# A minibinder against a Bacteroidales peptidase M15A domain protein

The target is the peptidase M15A C-terminal domain-containing protein from Bacteroidales.

Target sequence: MISKNFKYAEFSASATASARGINNEIPENVKPAVRALVLNLLQPLCDHTGWSDLITSGYRSKELNRAVGGVDTSQHCRGEAADNKFYRKVNGVTRYIVPIEVIRTLLASGLDFDQAIVYPSFVHLSYTVVRPNRRQVLYNKTYKGERL

Starting binder sequence: MSERERENRRLLRQLERGLRAVEEALEYARRRGDRISVYNLEDAREAVRELIRMVRSGNYDEEEFYDYKASIKEFGVQQAYEVMGEYGYRLFLQ

Predicted structure:
Amino acid sequence: MISKNFKYAEFSASATASARGINNEIPENVKPAVRALVLNLLQPLCDHTGWSDLITSGYRSKELNRAVGGVDTSQHCRGEAADNKFYRKVNGVTRYIVPIEVIRTLLASGLDFDQAIVYPSFVHLSYTVVRPNRRQVLYNKTYKGERL
Amino acid sequence: MSERERENRRLLRQLERGLRAVEEALEYARRRGDRISVYNLEDAREAVRELIRMVRSGNYDEEEFYDYKASIKEFGVQQAYEVMGEYGYRLFLQ
């Protein structure tokens, strides 16, 4: 358990790792980074908004990152990043929050973050304790909507 | 044939296999009336289609492309597992 709404298992879970027999348990020396991401960014954002957060990719071991074709320098490998689909229930129906509205809300909140990368249907969010957070807002090339 | 063209053909084969896997999971979710899974799998299908378009154009930044591909692979495998269990894993990872 990391916080009210987040457990370590949500960040280590990977169907790819299971299918390929890759160990993706979060190393003890990486857990502080995952805790920092949750406690300083993800949980406060959910508390502020009332949103729920589906973690679609969290911690990636180097072996898992290579298996999925990620870059060697990925913050996922350091426990600093997660890919998020935020949502809320409206009259029992799941309504996903549009990624650009996640960013707009994040910026208005004053919460610190390292990178927020807008994709068409999810947001990559990162937080670091080993250097000043950059507060970078980036847009993946495939994202074709409004930019801030 | 250039090395870039050879790599692009390999990527297209991999992505087309992934697309077929997502489409199979989508058909299964539709038959079950699982509206949330249908929504997520339609999203994954469009993402894989966009990756295919990027490779076919030949004009993509490698770091950005591979970061996106990694995220979509994890999402797609997760969604296939939720709908089809272990069969979805093996199908999607071919």
């Amino acid at each position: 358990m990391i916080s009210k709404n987040f457990k370590y298992a949500e960040f280590s879970a990977s169907a790819t790792a299971s299918a390929r027999g890759i160990n993706n348990e979060i190393p003890e020396n990486v857990k502080p980074a995952v805790r920092a991401l949750v406690l300083n960014l993800l949980q406060p954002l959910c508390d502020h908004t009332g949103w729920s957060d589906l973690i679609t990719s969290g911690y990636r071991s180097k072996e898992l990152n290579r298996a999925v074709g990620g870059v060697d320098t990925s913050q996922h490998c350091r426990g600093e990043a997660a890919d998020n689909k935020f949502y809320r229930k409206v009259n029992g129906v799941t309504r996903y929050i549009v990624p650009i509205e996640v960013i707009r809300t994040l910026l208005a909140s004053g919460l610190d973050f390292d990178q927020a990368i807008v994709y068409p249907s999810f947001v990559h969010l990162s937080y670091t304790v080993v250097r000043p957070n950059r507060r970078q807002v980036l847009y993946n090339k495939t994202y074709k909507g409004e930019r801030l | 044939m250039s090395e870039r063209e050879r790599e692009n053909r390999r990527l297209l084969r991999q992505l087309e296999r992934g697309l077929r896997a997502v489409e199979e999971a989508l058909e299964y979710a539709r038959r079950r009336g699982d509206r949330i899974s249908v929504y997520n799998l339609e999203d994954a299908r469009e993402a894989v289609r966009e990756l295919i378009r990027m490779v076919r154009s030949g004009n993509y930044d490698e770091e950005e492309f591979y970061d996106y591909k990694a995220s979509i692979k994890e999402f797609g495998v997760q969604q296939a597992y939720e709908v089809m269990g272990e069969y979805g894993y093996r199908l999607f990872l071919q």

All structures and binding effects here are computed rather than measured, and may be mistaken.

## The contacts around target Y96, T56 and A15

In our computational screen, Y to H at position 39 with K to L at position 69 is predicted to weaken binding relative to the starting design, the first template. Binder Y39, on helix 2, rests against target Y96, while K69, on helix 3, grazes target V68. The variant has no reliable pose. A smaller ring may cover Y96 less well, but either change could be responsible.

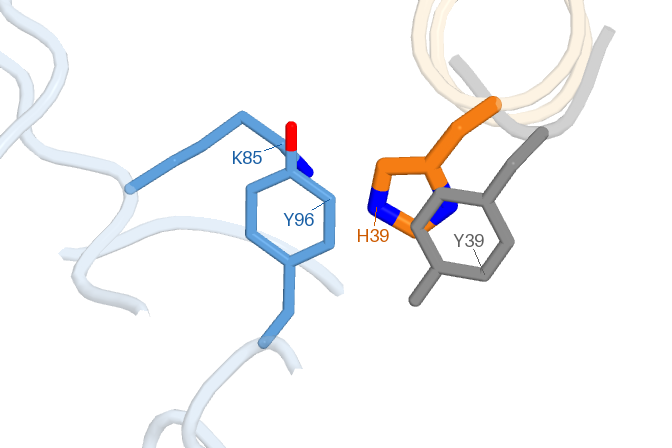
Y to H at position 39, overlaid on the template's pose near target K85 and Y96, with the old side chain gray, the new orange and target residues blue. Throughout, dashed lines are the polar contacts of just the one model drawn; the discussion ignores those that don't recur across predictions.

When Q to K at position 78 is introduced, the modelled complex is about as tight as before. Both side chains only brush target A15 and L54, which may explain the tolerance. Hydrogen bonds to target N140 and K141 drop out elsewhere without evident cost. The template stays.

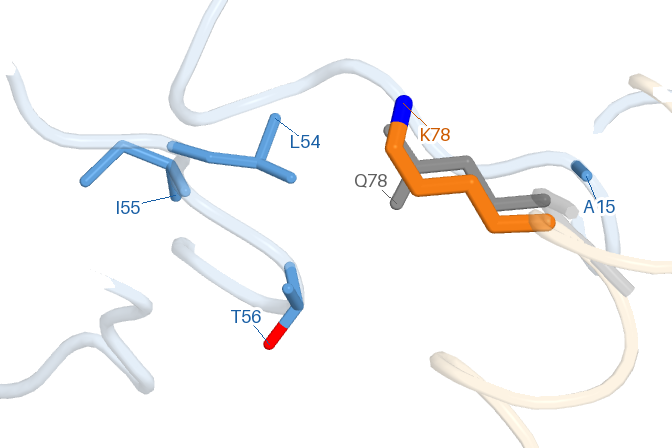
Q to K at position 78, beside target A15, L54, I55 and T56.

Predicted engagement of the target wanes sharply with F to D at position 75 and Q to M at position 78. Binder F75 lies against target strand residues T56 and K85, whereas Q78 is peripheral. No dependable pose emerges. Partly burying a carboxylate in the ring's place could be costly, although the two changes are not separated.

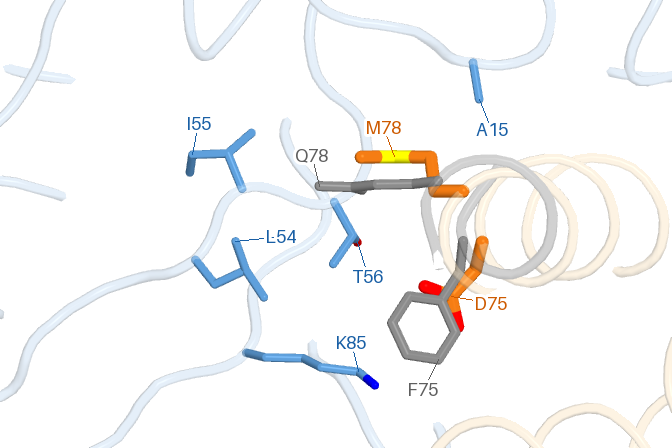
F to D at position 75 and Q to M at position 78, near target A15, T56 and K85.

With I to V at position 72 and L to V at position 93, computed binding comes out weaker than for the template. Binder I72 skims target F122, and L93, on helix 4, leans on target A19 and R20. Shorter valines may fail to reach these partners, but the variant's placement is uncertain.

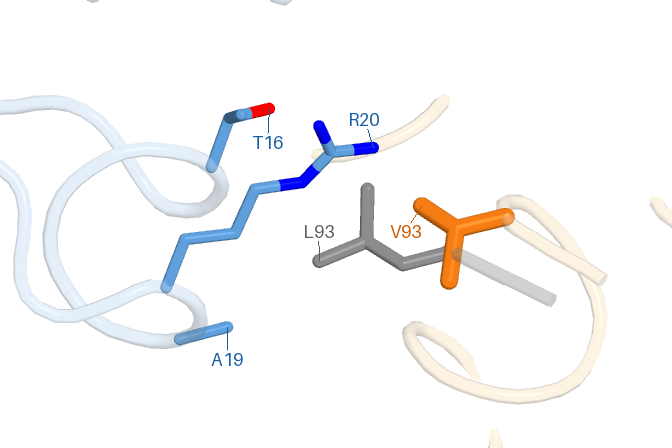
L to V at position 93, near target T16, A19 and R20.

With F to N at position 75 alone, the binder is predicted to hold the target far less firmly, and it finds no convincing pose. Asparagine is neutral, so charge cannot explain this loss. Like aspartate, it is short and polar, suggesting that the surface at target T56 needs a larger, nonpolar partner.

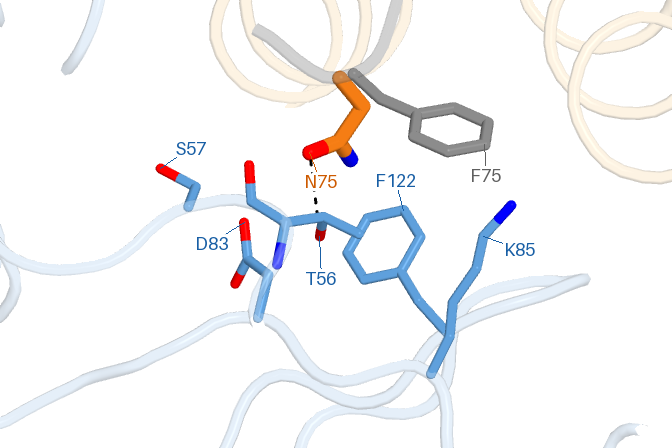
F to N at position 75, among target T56, D83, K85 and F122.

Per the model, V to H at position 77 probably impairs recognition of the target severely. Binder V77 meets the methyl group of A15 on a target helix. A larger, more polar imidazole may not fit this contact, though no trustworthy pose confirms it.

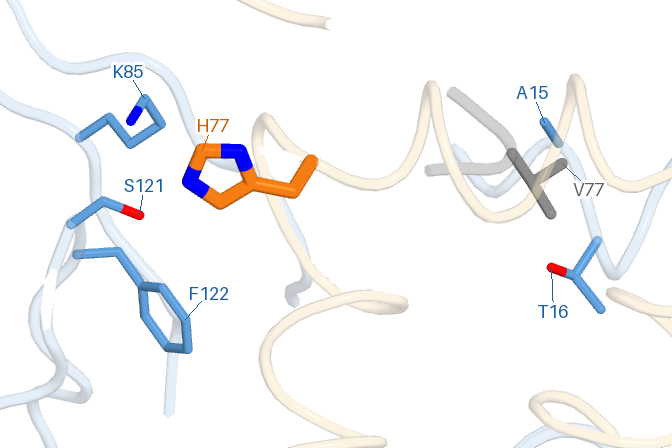
V to H at position 77, overlaid on the template's pose near target A15 and T16.

## The loops at target V71 and T142

In the screen, E to L at position 63 with I to M at position 72 is predicted to weaken binding greatly, leaving the pose unresolved. Binder E63 sits against target V71, and I72 scarcely reaches target F122. Leucine would ordinarily suit a valine neighbour, so the contacts do not explain this result.

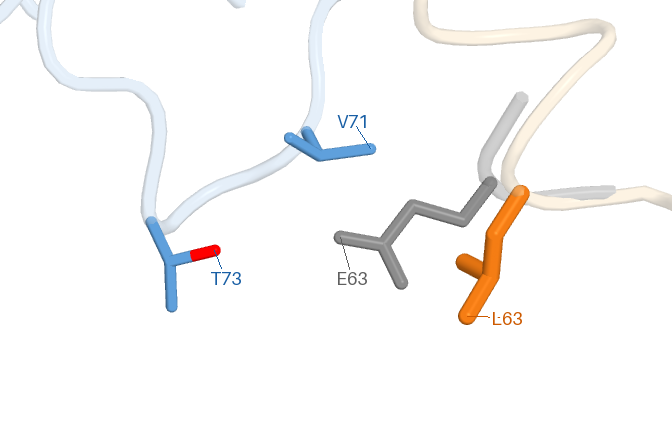
E to L at position 63, overlaid on the template's pose near target V71 and T73.

When E to D at position 50 and F to M at position 75 are introduced, the predicted complex is much tighter. Binder D50, on helix 2, keeps the packing against target T142 and adds a hydrogen bond to it. Binder M75 still covers target T56 but leaves K85. Elsewhere, binder N40 gains a hydrogen bond to target K85 and packing against Y96, while hydrogen bonds to target S121 and N140 disappear.

The shorter acid may sit better beside the threonine, and flexible methionine supplies the nonpolar bulk that asparagine and aspartate lack. Neither change can claim the gain alone, and both enter the template.

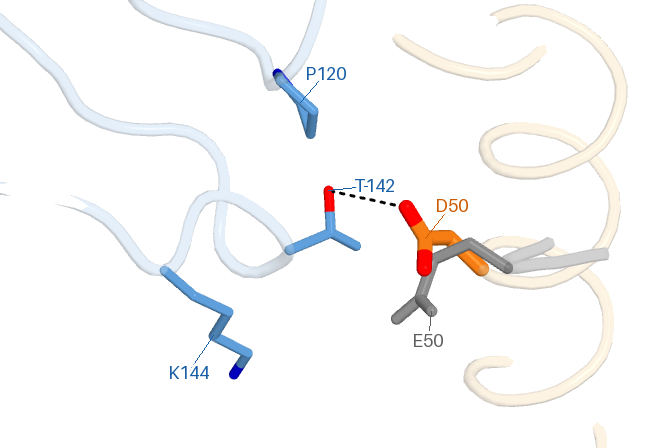
E to D at position 50, near target P120, T142 and K144.

## The polar sites around target S14, D83 and K85

Modelled engagement falls steeply with D to L at position 43 and E to K at position 74, and no clear pose remains. Binder D43 forms a salt bridge with target K85 and touches S121. Binder E74 hydrogen-bonds to target S14 and T16 while lying against S57, L64 and V68. Lysine cannot accept those bonds and leucine is nonpolar, so either change could hurt.

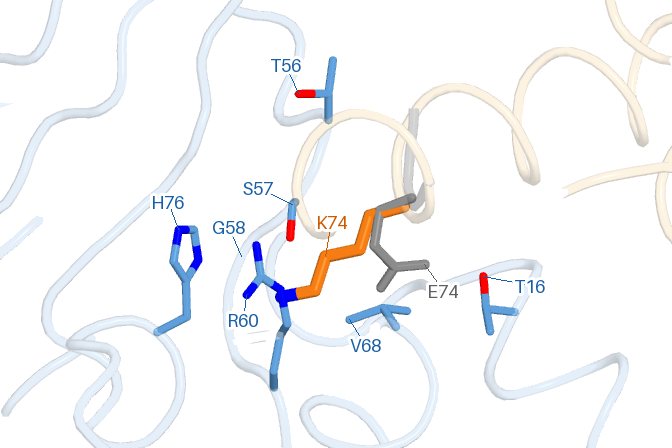
E to K at position 74, overlaid on the template's pose near target T16, S57, R60 and V68.

With S to L at position 71 and K to S at position 73, predicted binding comes out far weaker than for the template, without a settled pose. Binder S71 hydrogen-bonds to target D83 and nestles against F122, where leucine would forfeit the bond and might crowd the site. Serine at 73 removes a positive charge near target R20, but may also sacrifice the lysine's packing against target V68.

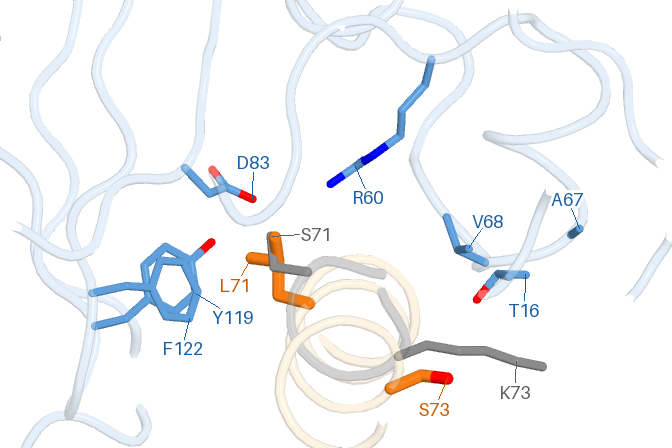
S to L at position 71 and K to S at position 73, near target V68, D83 and F122.

With D to L at position 43 alone, the binder is expected to hold the target far less firmly and cannot be placed reliably. This change thus suffices for a large loss, leaving the effect of lysine at 74 unknown. A hydrophobic side chain seems ill suited to the polar surroundings of target K85 and S121.

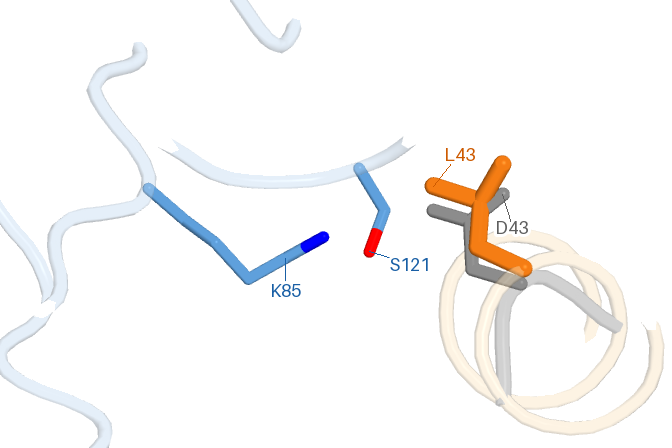
D to L at position 43, beside target K85 and S121.

Per the model, I to W at position 36 with S to M at position 71 probably impairs recognition badly. No firm pose results. Binder I36 contacts target T94, where tryptophan may be too bulky. Methionine at 71, like leucine, adds size and lacks a hydroxyl for target D83, although neither substitution is tested alone.

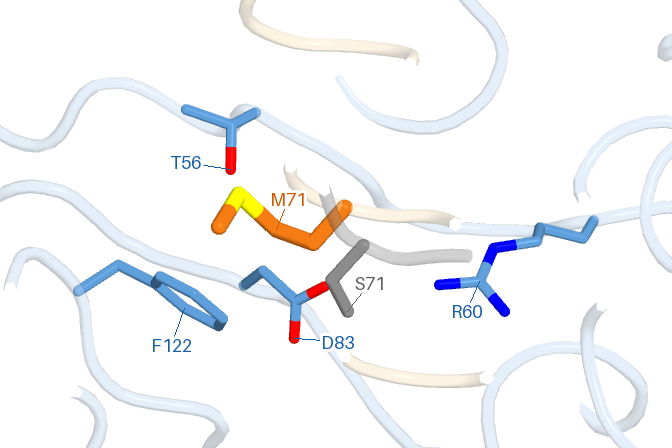
S to M at position 71, among target T56, R60, D83 and F122.

In the screen, N to F at position 40 with Y to E at position 60 is predicted to weaken binding greatly, and the pose becomes uncertain. Binder N40 hydrogen-bonds to target K85 and Y96, which a phenyl ring cannot do. Binder Y60, in a loop, only grazes target K141, but its replacement may also contribute.

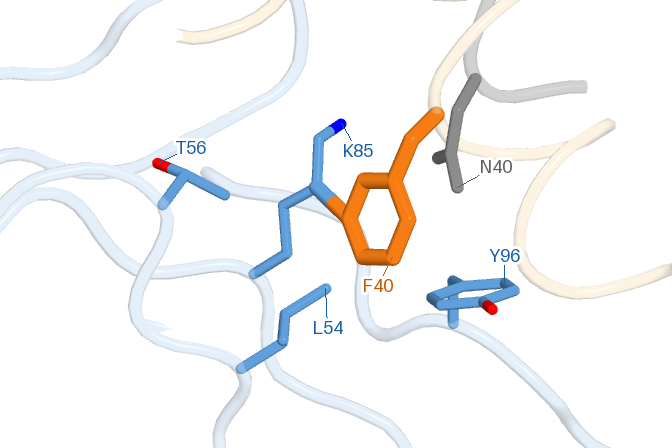
N to F at position 40, near target L54, T56, K85 and Y96.

## The surfaces around target G70, R60 and A19

When Y to K at position 66 is introduced, the computed complex is far weaker and has no well-defined arrangement. Binder Y66 only skirts the target loop at G69, G70 and V71. Such light contacts do not account for so large a loss.

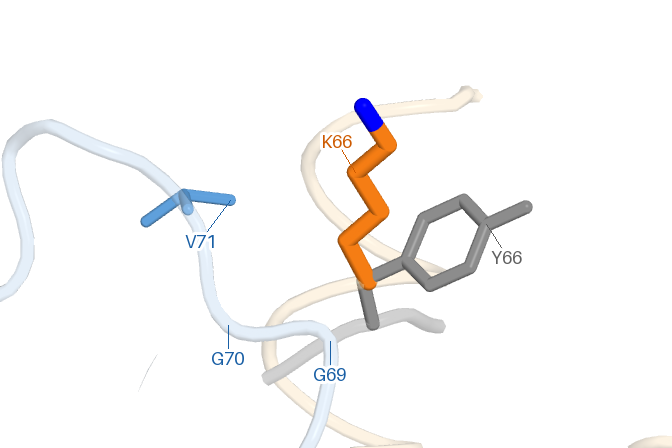
Y to K at position 66, beside target G69, G70 and V71.

Predicted engagement intensifies with D to E at position 67. Binder D67 hardly reaches target V71 and Y119. E67 forms a salt bridge with target R60, hydrogen-bonds to S74 and the backbone of V71, and rests against V71. The extra methylene apparently carries the same charge within range of these partners. This variant becomes the template.

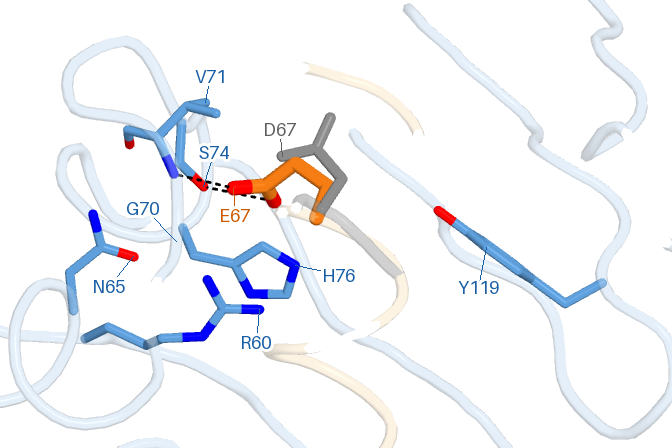
D to E at position 67, near target R60, V71, S74 and Y119.

With G to M at position 18 and Y to E at position 89, modelled binding comes out stronger than for the template, and both changes are kept. Position 18, on helix 1, has no consistent target contact before or after, while E89 meets target A19 as the tyrosine does. Binder L93 gains a backbone hydrogen bond to target R20, but target K85 loses its hydrogen bond with binder N40 and its salt bridge with D43.

Replacing glycine may steady the helix, and an acid may suit the vicinity of target R20, but neither effect is isolated. The gain also suggests that the penalty for leucine at 43 reflects more than a missing salt bridge.

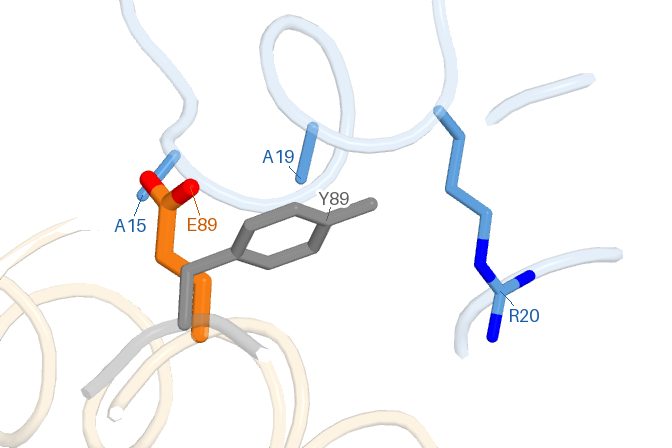
Y to E at position 89, near target A15, A19 and R20.

## The whole interface

This last variant is the best overall, with predicted binding far stronger than at the start. It carries M18, D50, E67, M75 and E89.

Final binder sequence: MSERERENRRLLRQLERMLRAVEEALEYARRRGDRISVYNLEDAREAVRDLIRMVRSGNYDEEEFYEYKASIKEMGVQQAYEVMGEYGERLFLQ

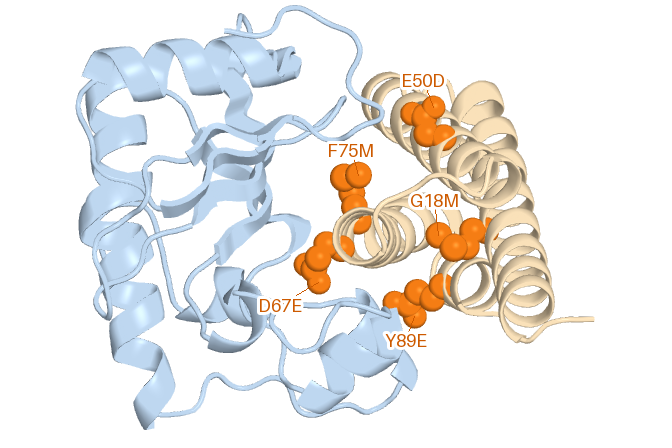
The final complex, with the target pale blue, the binder pale orange and side chains that differ from the start as orange spheres.

The predictions favor an interface carried by binder helix 3. Position 67 does best with an acid long enough to reach target R60, S74 and the V71 backbone. Position 75 calls for a sizeable nonpolar side chain over target T56, and position 77 for a compact one against target A15. Binder S71, facing target D83, and E74, facing target S14 and T16, appear worth keeping as hydrogen-bonding partners, though that evidence comes from paired changes. Binder Y68, never varied, lays its ring against target Y119 and F122.

On helix 2, the favored design keeps polar N40 and D43 beside target Y96 and S121, and places D50 against target T142. The predictions argue against short polar residues at 75, histidine at 77, leucine at 43 and, less certainly, bulky hydrophobic residues at 40 and 71. Light contact does not make a position safe to change: lysine is tolerated at 78 but strongly disfavored at 66.